# An antibody Fv against a TusA family sulfurtransferase

The target is a sulfurtransferase TusA family protein from Candidatus Desantisbacteria, possibly one domain of it: MDIKTIEPVKEIDVLGRVCPYPLVMTKKATKGLISGNVIKILCDSEPSVTKEIPAFCEKNGLQMESVRLEDKGYWEVFVMKP

The starting binder is an antibody Fv: VH: QVQLQQSRAELARPGASVKMSCKASGYIFTTDDAQWVKQRPGQALEWIGYILLDYDVPKNNQKFKDKATLTADKSSSTAYMQLSSLTSDDSAVYYCAREDDDAEYWGQGTTLTVSS VL: DIVLTQSPAILSVTPGDSVSLSCRASQSVFFALHWYQQRSHESPRLLITYATVLASGIPSRFSGNGSGTDFTLNINSVETEDFGMYFCQQELSSPYTFGGGTKLEIK

Folding the sequences together gives this model.
Amino acid sequence: MDIKTIEPVKEIDVLGRVCPYPLVMTKKATKGLISGNVIKILCDSEPSVTKEIPAFCEKNGLQMESVRLEDKGYWEVFVMKP
Amino acid sequence: QVQLQQSRAELARPGASVKMSCKASGYIFTTDDAQWVKQRPGQALEWIGYILLDYDVPKNNQKFKDKATLTADKSSSTAYMQLSSLTSDDSAVYYCAREDDDAEYWGQGTTLTVSS
Amino acid sequence: DIVLTQSPAILSVTPGDSVSLSCRASQSVFFALHWYQQRSHESPRLLITYATVLASGIPSRFSGNGSGTDFTLNINSVETEDFGMYFCQQELSSPYTFGGGTKLEIK
Repeated sequence: MDIKTIEPVKEIDVLGRVCPYPLVMTKKATKGLISGNVIKILCDSEPSVTKEIPAFCEKNGLQMESVRLEDKGYWEVFVMKP
Repeated sequence: QVQLQQSRAELARPGASVKMSCKASGYIFTTDDAQWVKQRPGQALEWIGYILLDYDVPKNNQKFKDKATLTADKSSSTAYMQLSSLTSDDSAVYYCAREDDDAEYWGQGTTLTVSS
Repeated sequence: DIVLTQSPAILSVTPGDSVSLSCRASQSVFFALHWYQQRSHESPRLLITYATVLASGIPSRFSGNGSGTDFTLNINSVETEDFGMYFCQQELSSPYTFGGGTKLEIK
């Protein structure tokens, strides 16, 4: 299933924030998610999107997908509790 | 407040197996994982693995793949670790830990002594 | 496996001193590094998560800094309850390894 098409239950704006803040906010946002819930994170920190958030998701059994918006210079990151 | 109660100390012979438990009480919405850590006397902590209680799905440190088997019973909020084919190198304190927000809760440890 | 090297192995101080403990990773772990305290005969206790974030209930005299491969735990004005072992752990890549520890002892 393409998790980008699921309506997110939360949207988290961490644009302009530096590591580790985007990851910390992502972790907080996943608290209390039930199966099938998706959150969306707006993030312009490459280490957060490519390393830190993926590692957190792997540890916690969460699925993720990211889309780079080249025209805006940031990522939309989608995290789902399976 | 979350409290983690680990099972009591074990004395075992080489080649035997033991099963330890880690029971959480006091908070229903704790983290959905439990991690296990080994510490031999006077030595550093060694990560064994974790288990996702919601799914009863373990992930082990490759070094413990054939040594430690992690299971869980979500209904009783209990994580288990079975150690097999015991040797004297398995003599250690084994801790479990569970996370909630910015806090991490640790059990009191279970001491395993393996002796002839 | 990612190796974490802690230094010094032993640090002898007087209460009231301020100290810094080092943890170096064999490859970048970004900010995925945590600090633990373990007093004699006690379970470990999380102090700092993700390199810089103070864990719930931890006194503000503890702080962390660094990223990538070089990390520091700072204790401003050591208290008598602070003596014990300090470990770092990385959670970027499994296995989530610990450092060898630094013993903070009374001079």

HC and LC mark the binder's heavy and light chains, each numbered sequentially rather than by an antibody scheme. Residues without a prefix belong to the target.

The site is mostly helical. The light chain lies over the loop residues C19 and P20 and the helical residues L23, P47, K51 and E52. The heavy chain forms salt bridges with K27, E58 and K81, and both chains meet at K59. All structures and effects here come from comparing computer predictions of the interface, and none is measured.

## The light-chain loops around P20 and E52

The first mutant is HC F29G + HC L52P + HC Y55N + LC F31I. HC F29 has no stable target contact, HC L52 rests against N60, and HC Y55 hydrogen-bonds to the P82 backbone. LC F31 covers C19, P20 and E52, and its backbone hydrogen-bonds to E52.

Against the starting design, the prediction is far worse, and the mutant is dropped. No reliable pose emerges, so there are no new contacts to read. Losing three aromatic rings while adding glycine and proline may disturb the loops, but no single substitution can be blamed.

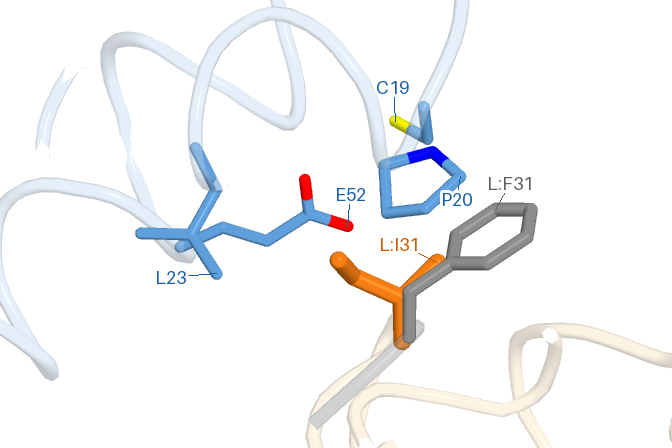
LC F31I is shown with the old side chain in gray, the new one in orange, and target C19, P20, L23 and E52 in blue. Dashes in these pictures mark polar contacts in a single prediction; the description keeps to bonds found in a majority of the models.

LC Y50F removes the hydroxyl from a CDR-L2 ring lying on P20 and L23. The modelled interaction is essentially unaffected, and tyrosine stays. Phenylalanine keeps both contacts and also reaches V24 and K27, which suggests that the hydroxyl matters little on this largely nonpolar patch.

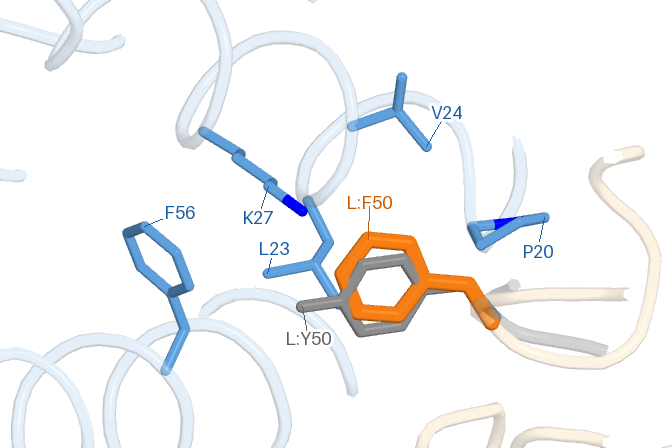
LC Y50F is shown beside target P20, L23, V24, K27 and F56.

LC F31H puts an imidazole in place of the CDR-L1 phenyl ring over C19, P20 and E52. Following this substitution, the binder is predicted to hold the target more tightly, and it becomes the running best. Histidine preserves the packing and the backbone hydrogen bond while adding another hydrogen bond to E52. A flat ring with a polar edge probably suits a spot bordered by both proline and a carboxylate.

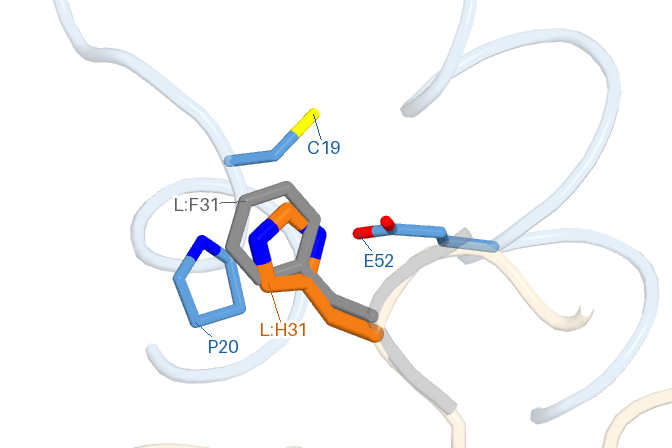
LC F31H is shown with target C19, P20 and E52.

Next door, LC A32V enlarges a residue that has no consistent contact with the target. It comes out better than the running best in the prediction and is carried forward with LC F31H. Valine now presses against E52, so its extra methyl groups likely fill space beside the glutamate that LC H31 already holds.

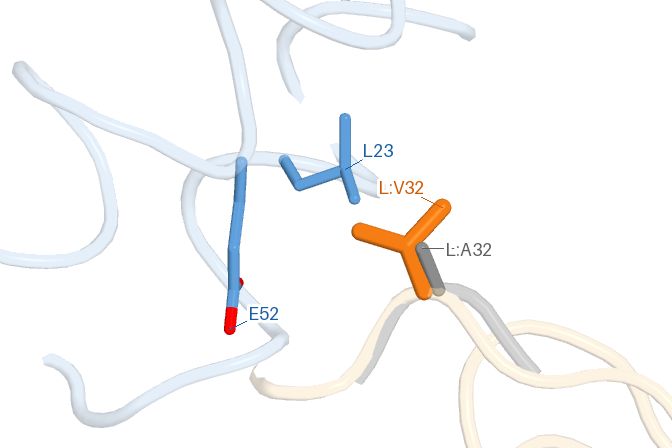
LC A32V is shown near target L23 and E52.

## The P47 and N60 edges and their surroundings

HC L52P + HC D54Y + LC F30V + LC Y50W changes both sides of the site. HC L52 touches N60, HC D54 forms a salt bridge with K81, LC F30 spans P47, K51 and E52, and LC Y50 covers P20 and L23.

The predicted interaction suffers badly, and the running best stands. Proline loses N60, the new tyrosine touches K81 without pairing with its charge, and valine falls short of P47, although tryptophan adds F56. Any of those losses could contribute, as could the bulk of the indole.

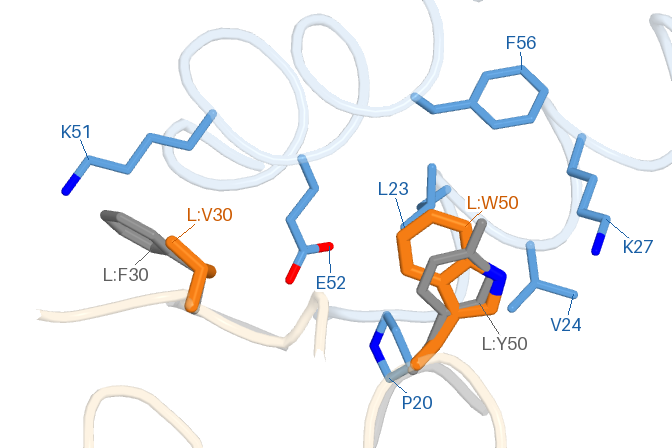
LC Y50W and LC F30V are shown among target P20, L23, V24, K27, K51, E52 and F56.

LC F30W, on its own, enlarges the ring lying across P47, K51 and E52. This mutant is expected to bind less tightly and is set aside. Tryptophan touches the same residues, so the contacts do not explain the loss; the larger ring may simply fit less comfortably.

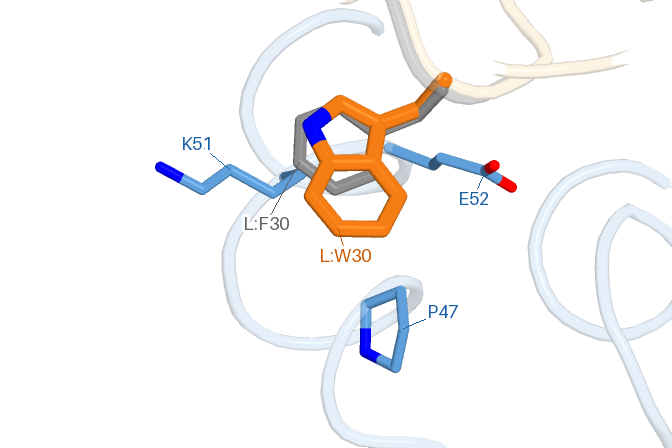
LC F30W is shown against target P47, K51 and E52.

LC V53I lengthens a CDR-L2 side chain that only grazes P20 and V24. It is computed to be about equivalent to the running best, so valine stays. Isoleucine settles against V24, but that contact apparently adds little.

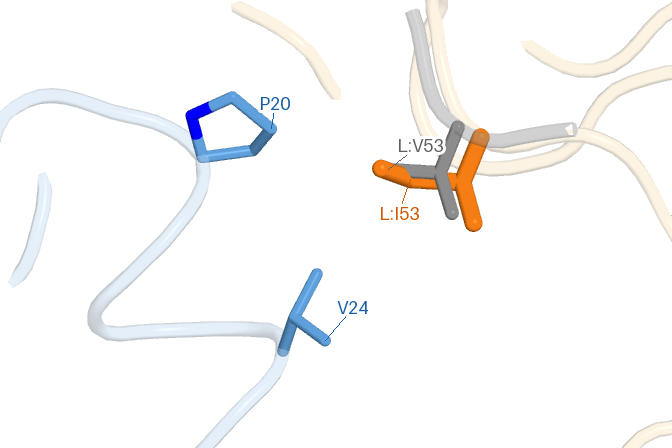
LC V53I is shown with target P20 and V24.

HC A103K puts a positive charge at a CDR-H3 position with no regular target partner. The modelled interaction is essentially unchanged, and the substitution is not kept. Lysine finds no stable partner on the target either, which probably explains the indifference.

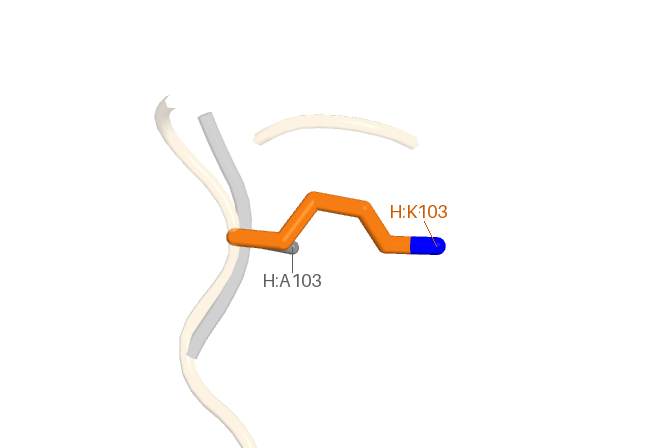
HC A103K is shown with no target residue near enough to draw.

The next mutant is HC L52N + LC F30Y + LC T52I + LC A55Q. Beforehand, HC L52 leans on N60, LC F30 covers P47, K51 and E52, LC T52 just brushes P20, and LC A55 makes no lasting contact.

With these substitutions, the binder is predicted to bind more tightly, and all four enter the running best. LC I52 sits against P20 and Y21, LC Y30 keeps the phenylalanine's contacts, and neither HC N52 nor LC Q55 engages the target consistently. The added nonpolar packing from isoleucine is a plausible source of the gain, but no mutant isolates it.

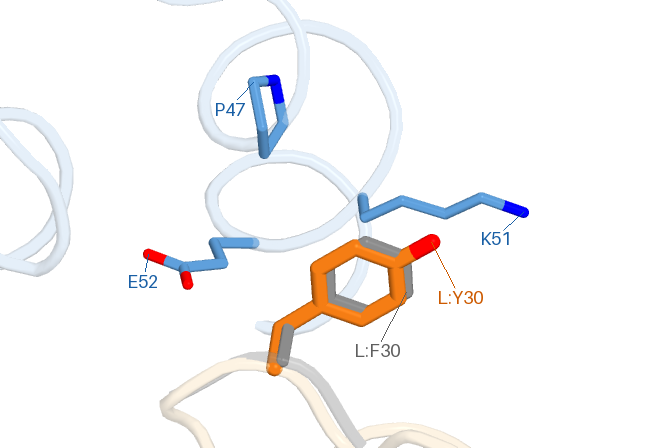
LC F30Y is shown beside target P47, K51 and E52.

## Around K59, P82 and K27

HC Y50V + HC Y55D + HC E99R + LC Y50K replaces three tyrosines and reverses a charge. HC Y50 lies against K59 and hydrogen-bonds to the backbone of E58 and K59, while HC Y55 rests on P82 and bonds to its backbone. HC E99 pairs with K27, and LC Y50 now touches P20, L23 and K27.

Compared with the running best, the prediction is far worse, and the mutant is discarded. It cannot be placed on the target with confidence. Two new positive charges near K27 and the loss of aromatic packing are reasonable suspects, though their effects cannot be separated.

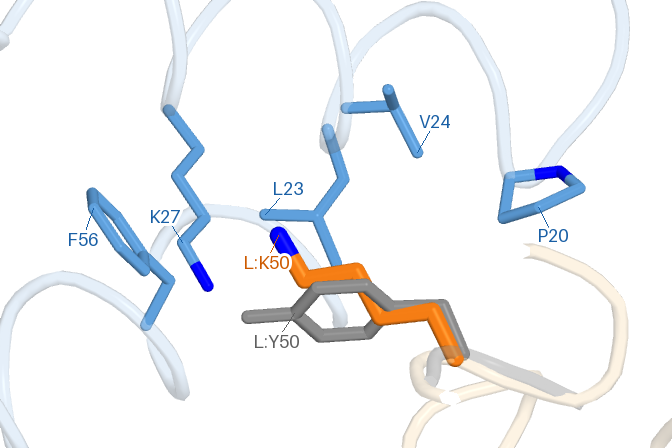
LC Y50K, laid onto the earlier design's pose, is shown with target P20, L23, V24, K27 and F56.

LC Y96E replaces a CDR-L3 ring lying against K59 with a carboxylate. The computed interaction suffers greatly, so tyrosine stays. Glutamate does form a salt bridge with K59, but that lysine already has a partner in LC E91. A second acid probably cannot repay the cost of shedding its water and losing the ring's packing.

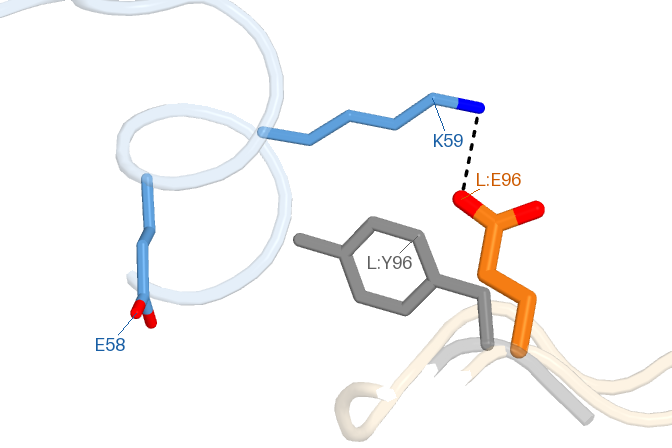
LC Y96E is shown with target E58 and K59.

HC Y55W alters the CDR-H2 tyrosine that rests on P82 and hydrogen-bonds to its backbone. The mutant is predicted to bind about as tightly as the running best and is not adopted. Tryptophan gives up the hydrogen bond and lies against G61 and P82, suggesting that the bond is dispensable.

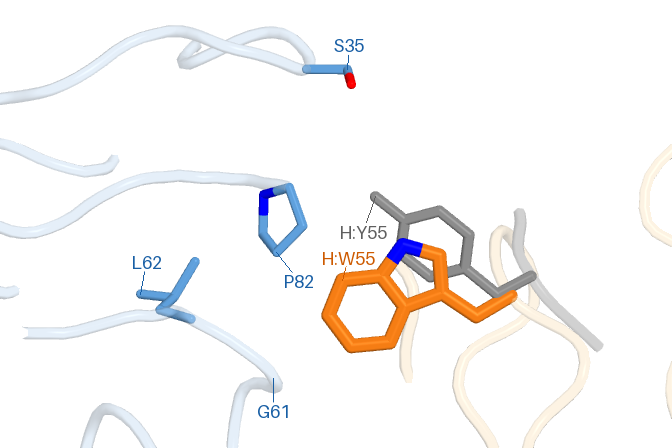
HC Y55W is shown among target S35, G61, L62 and P82.

LC Y96K puts a positive charge where the ring meets K59. In the prediction it is far worse than the running best, and it is rejected. The new lysine sits close to the like charge of K59. HC Y50 loses its packing against K59 and its bond to the E58 backbone, and HC Y55 loses its packing against P82, while HC E99 gains a salt bridge to K59. Repulsion may drive this rearrangement, but since both charges fare badly here, the missing ring is the likely common cause.

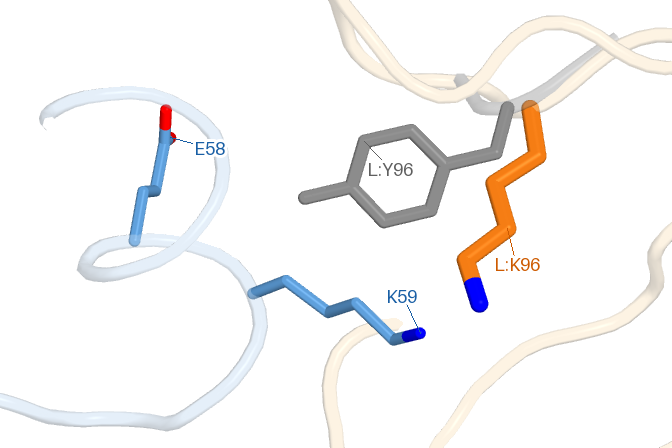
LC Y96K is shown beside target E58 and K59.

HC Y55I exchanges the ring that touches and hydrogen-bonds to P82 for a branched aliphatic side chain. The predicted interaction is much the same, and tyrosine remains. Isoleucine makes no persistent target contact, so this position seems to contribute little.

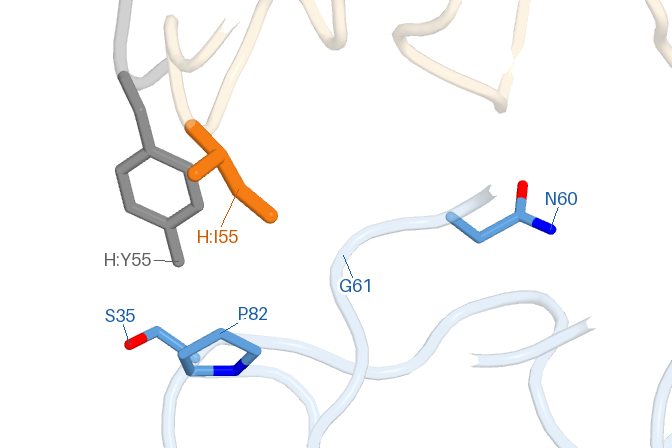
HC Y55I is shown near target S35, N60, G61 and P82.

HC D102L + LC Y30V + LC Y50L + LC Y96E reaches across the site. In the running best, HC D102 forms a salt bridge with K31, and LC Y30 covers P47, K51 and E52. LC Y50 lies on P20, L23 and K27, and LC Y96 flanks K59.

Following these substitutions, predicted binding is much weaker, and none is kept. HC L102 touches K27 in place of the K31 bridge, LC V30 loses P47, LC L50 loses K27, and LC E96 again pairs with K59. LC Y96E is very damaging alone and could account for the result, leaving the cost of the others unknown.

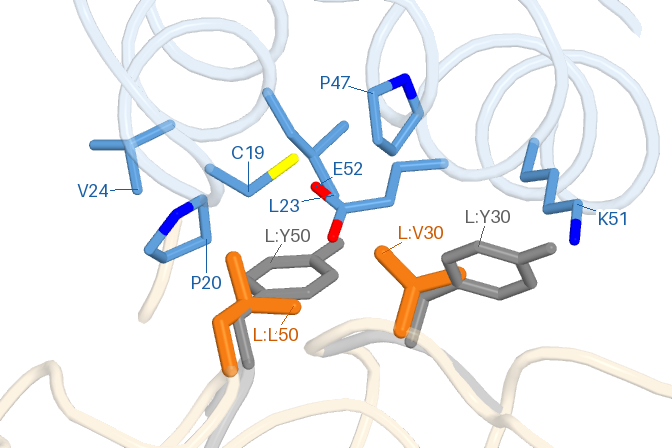
LC Y50L and LC Y30V are shown among target C19, P20, L23, V24, P47, K51 and E52.

## The whole interface

The overall best design carries HC L52N + LC F30Y + LC F31H + LC A32V + LC T52I + LC A55Q. Its modelled interface is confident, and it is predicted to be far better than the start.

Its sequence is: VH: QVQLQQSRAELARPGASVKMSCKASGYIFTTDDAQWVKQRPGQALEWIGYINLDYDVPKNNQKFKDKATLTADKSSSTAYMQLSSLTSDDSAVYYCAREDDDAEYWGQGTTLTVSS VL: DIVLTQSPAILSVTPGDSVSLSCRASQSVYHVLHWYQQRSHESPRLLITYAIVLQSGIPSRFSGNGSGTDFTLNINSVETEDFGMYFCQQELSSPYTFGGGTKLEIK

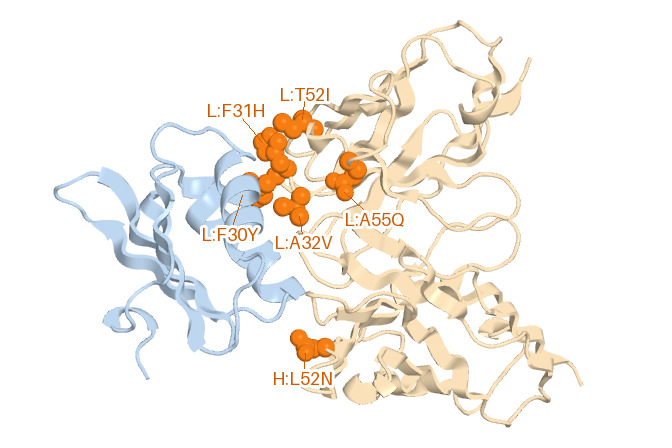
The final complex is shown with the target in pale blue, the binder in pale orange, and side chains that differ from the start as orange spheres.

The predictions favor close light-chain packing around P20 and E52. The clearest gains come from a ring that can hydrogen-bond at LC 31 and a small branched hydrophobe at LC 32. Phenylalanine or tyrosine suits LC 30 and LC 50, and isoleucine at LC 52 may help by reaching Y21.

At K59, the predictions favor keeping the ring of LC Y96, alongside HC Y50 and the acid LC E91. The best model also pairs HC D32 with K81, HC K59 with E58, HC E99 with K27 and HC D102 with K31, though none of these bridges is tested alone. HC 55, HC 103 and LC 53 tolerate the substitutions tried without gaining from them.

The predictions argue against either charge at LC 96, tryptophan at LC 30, and stripping several interface rings at once. On this surface, they favor polar contacts that add to existing packing over those that replace it.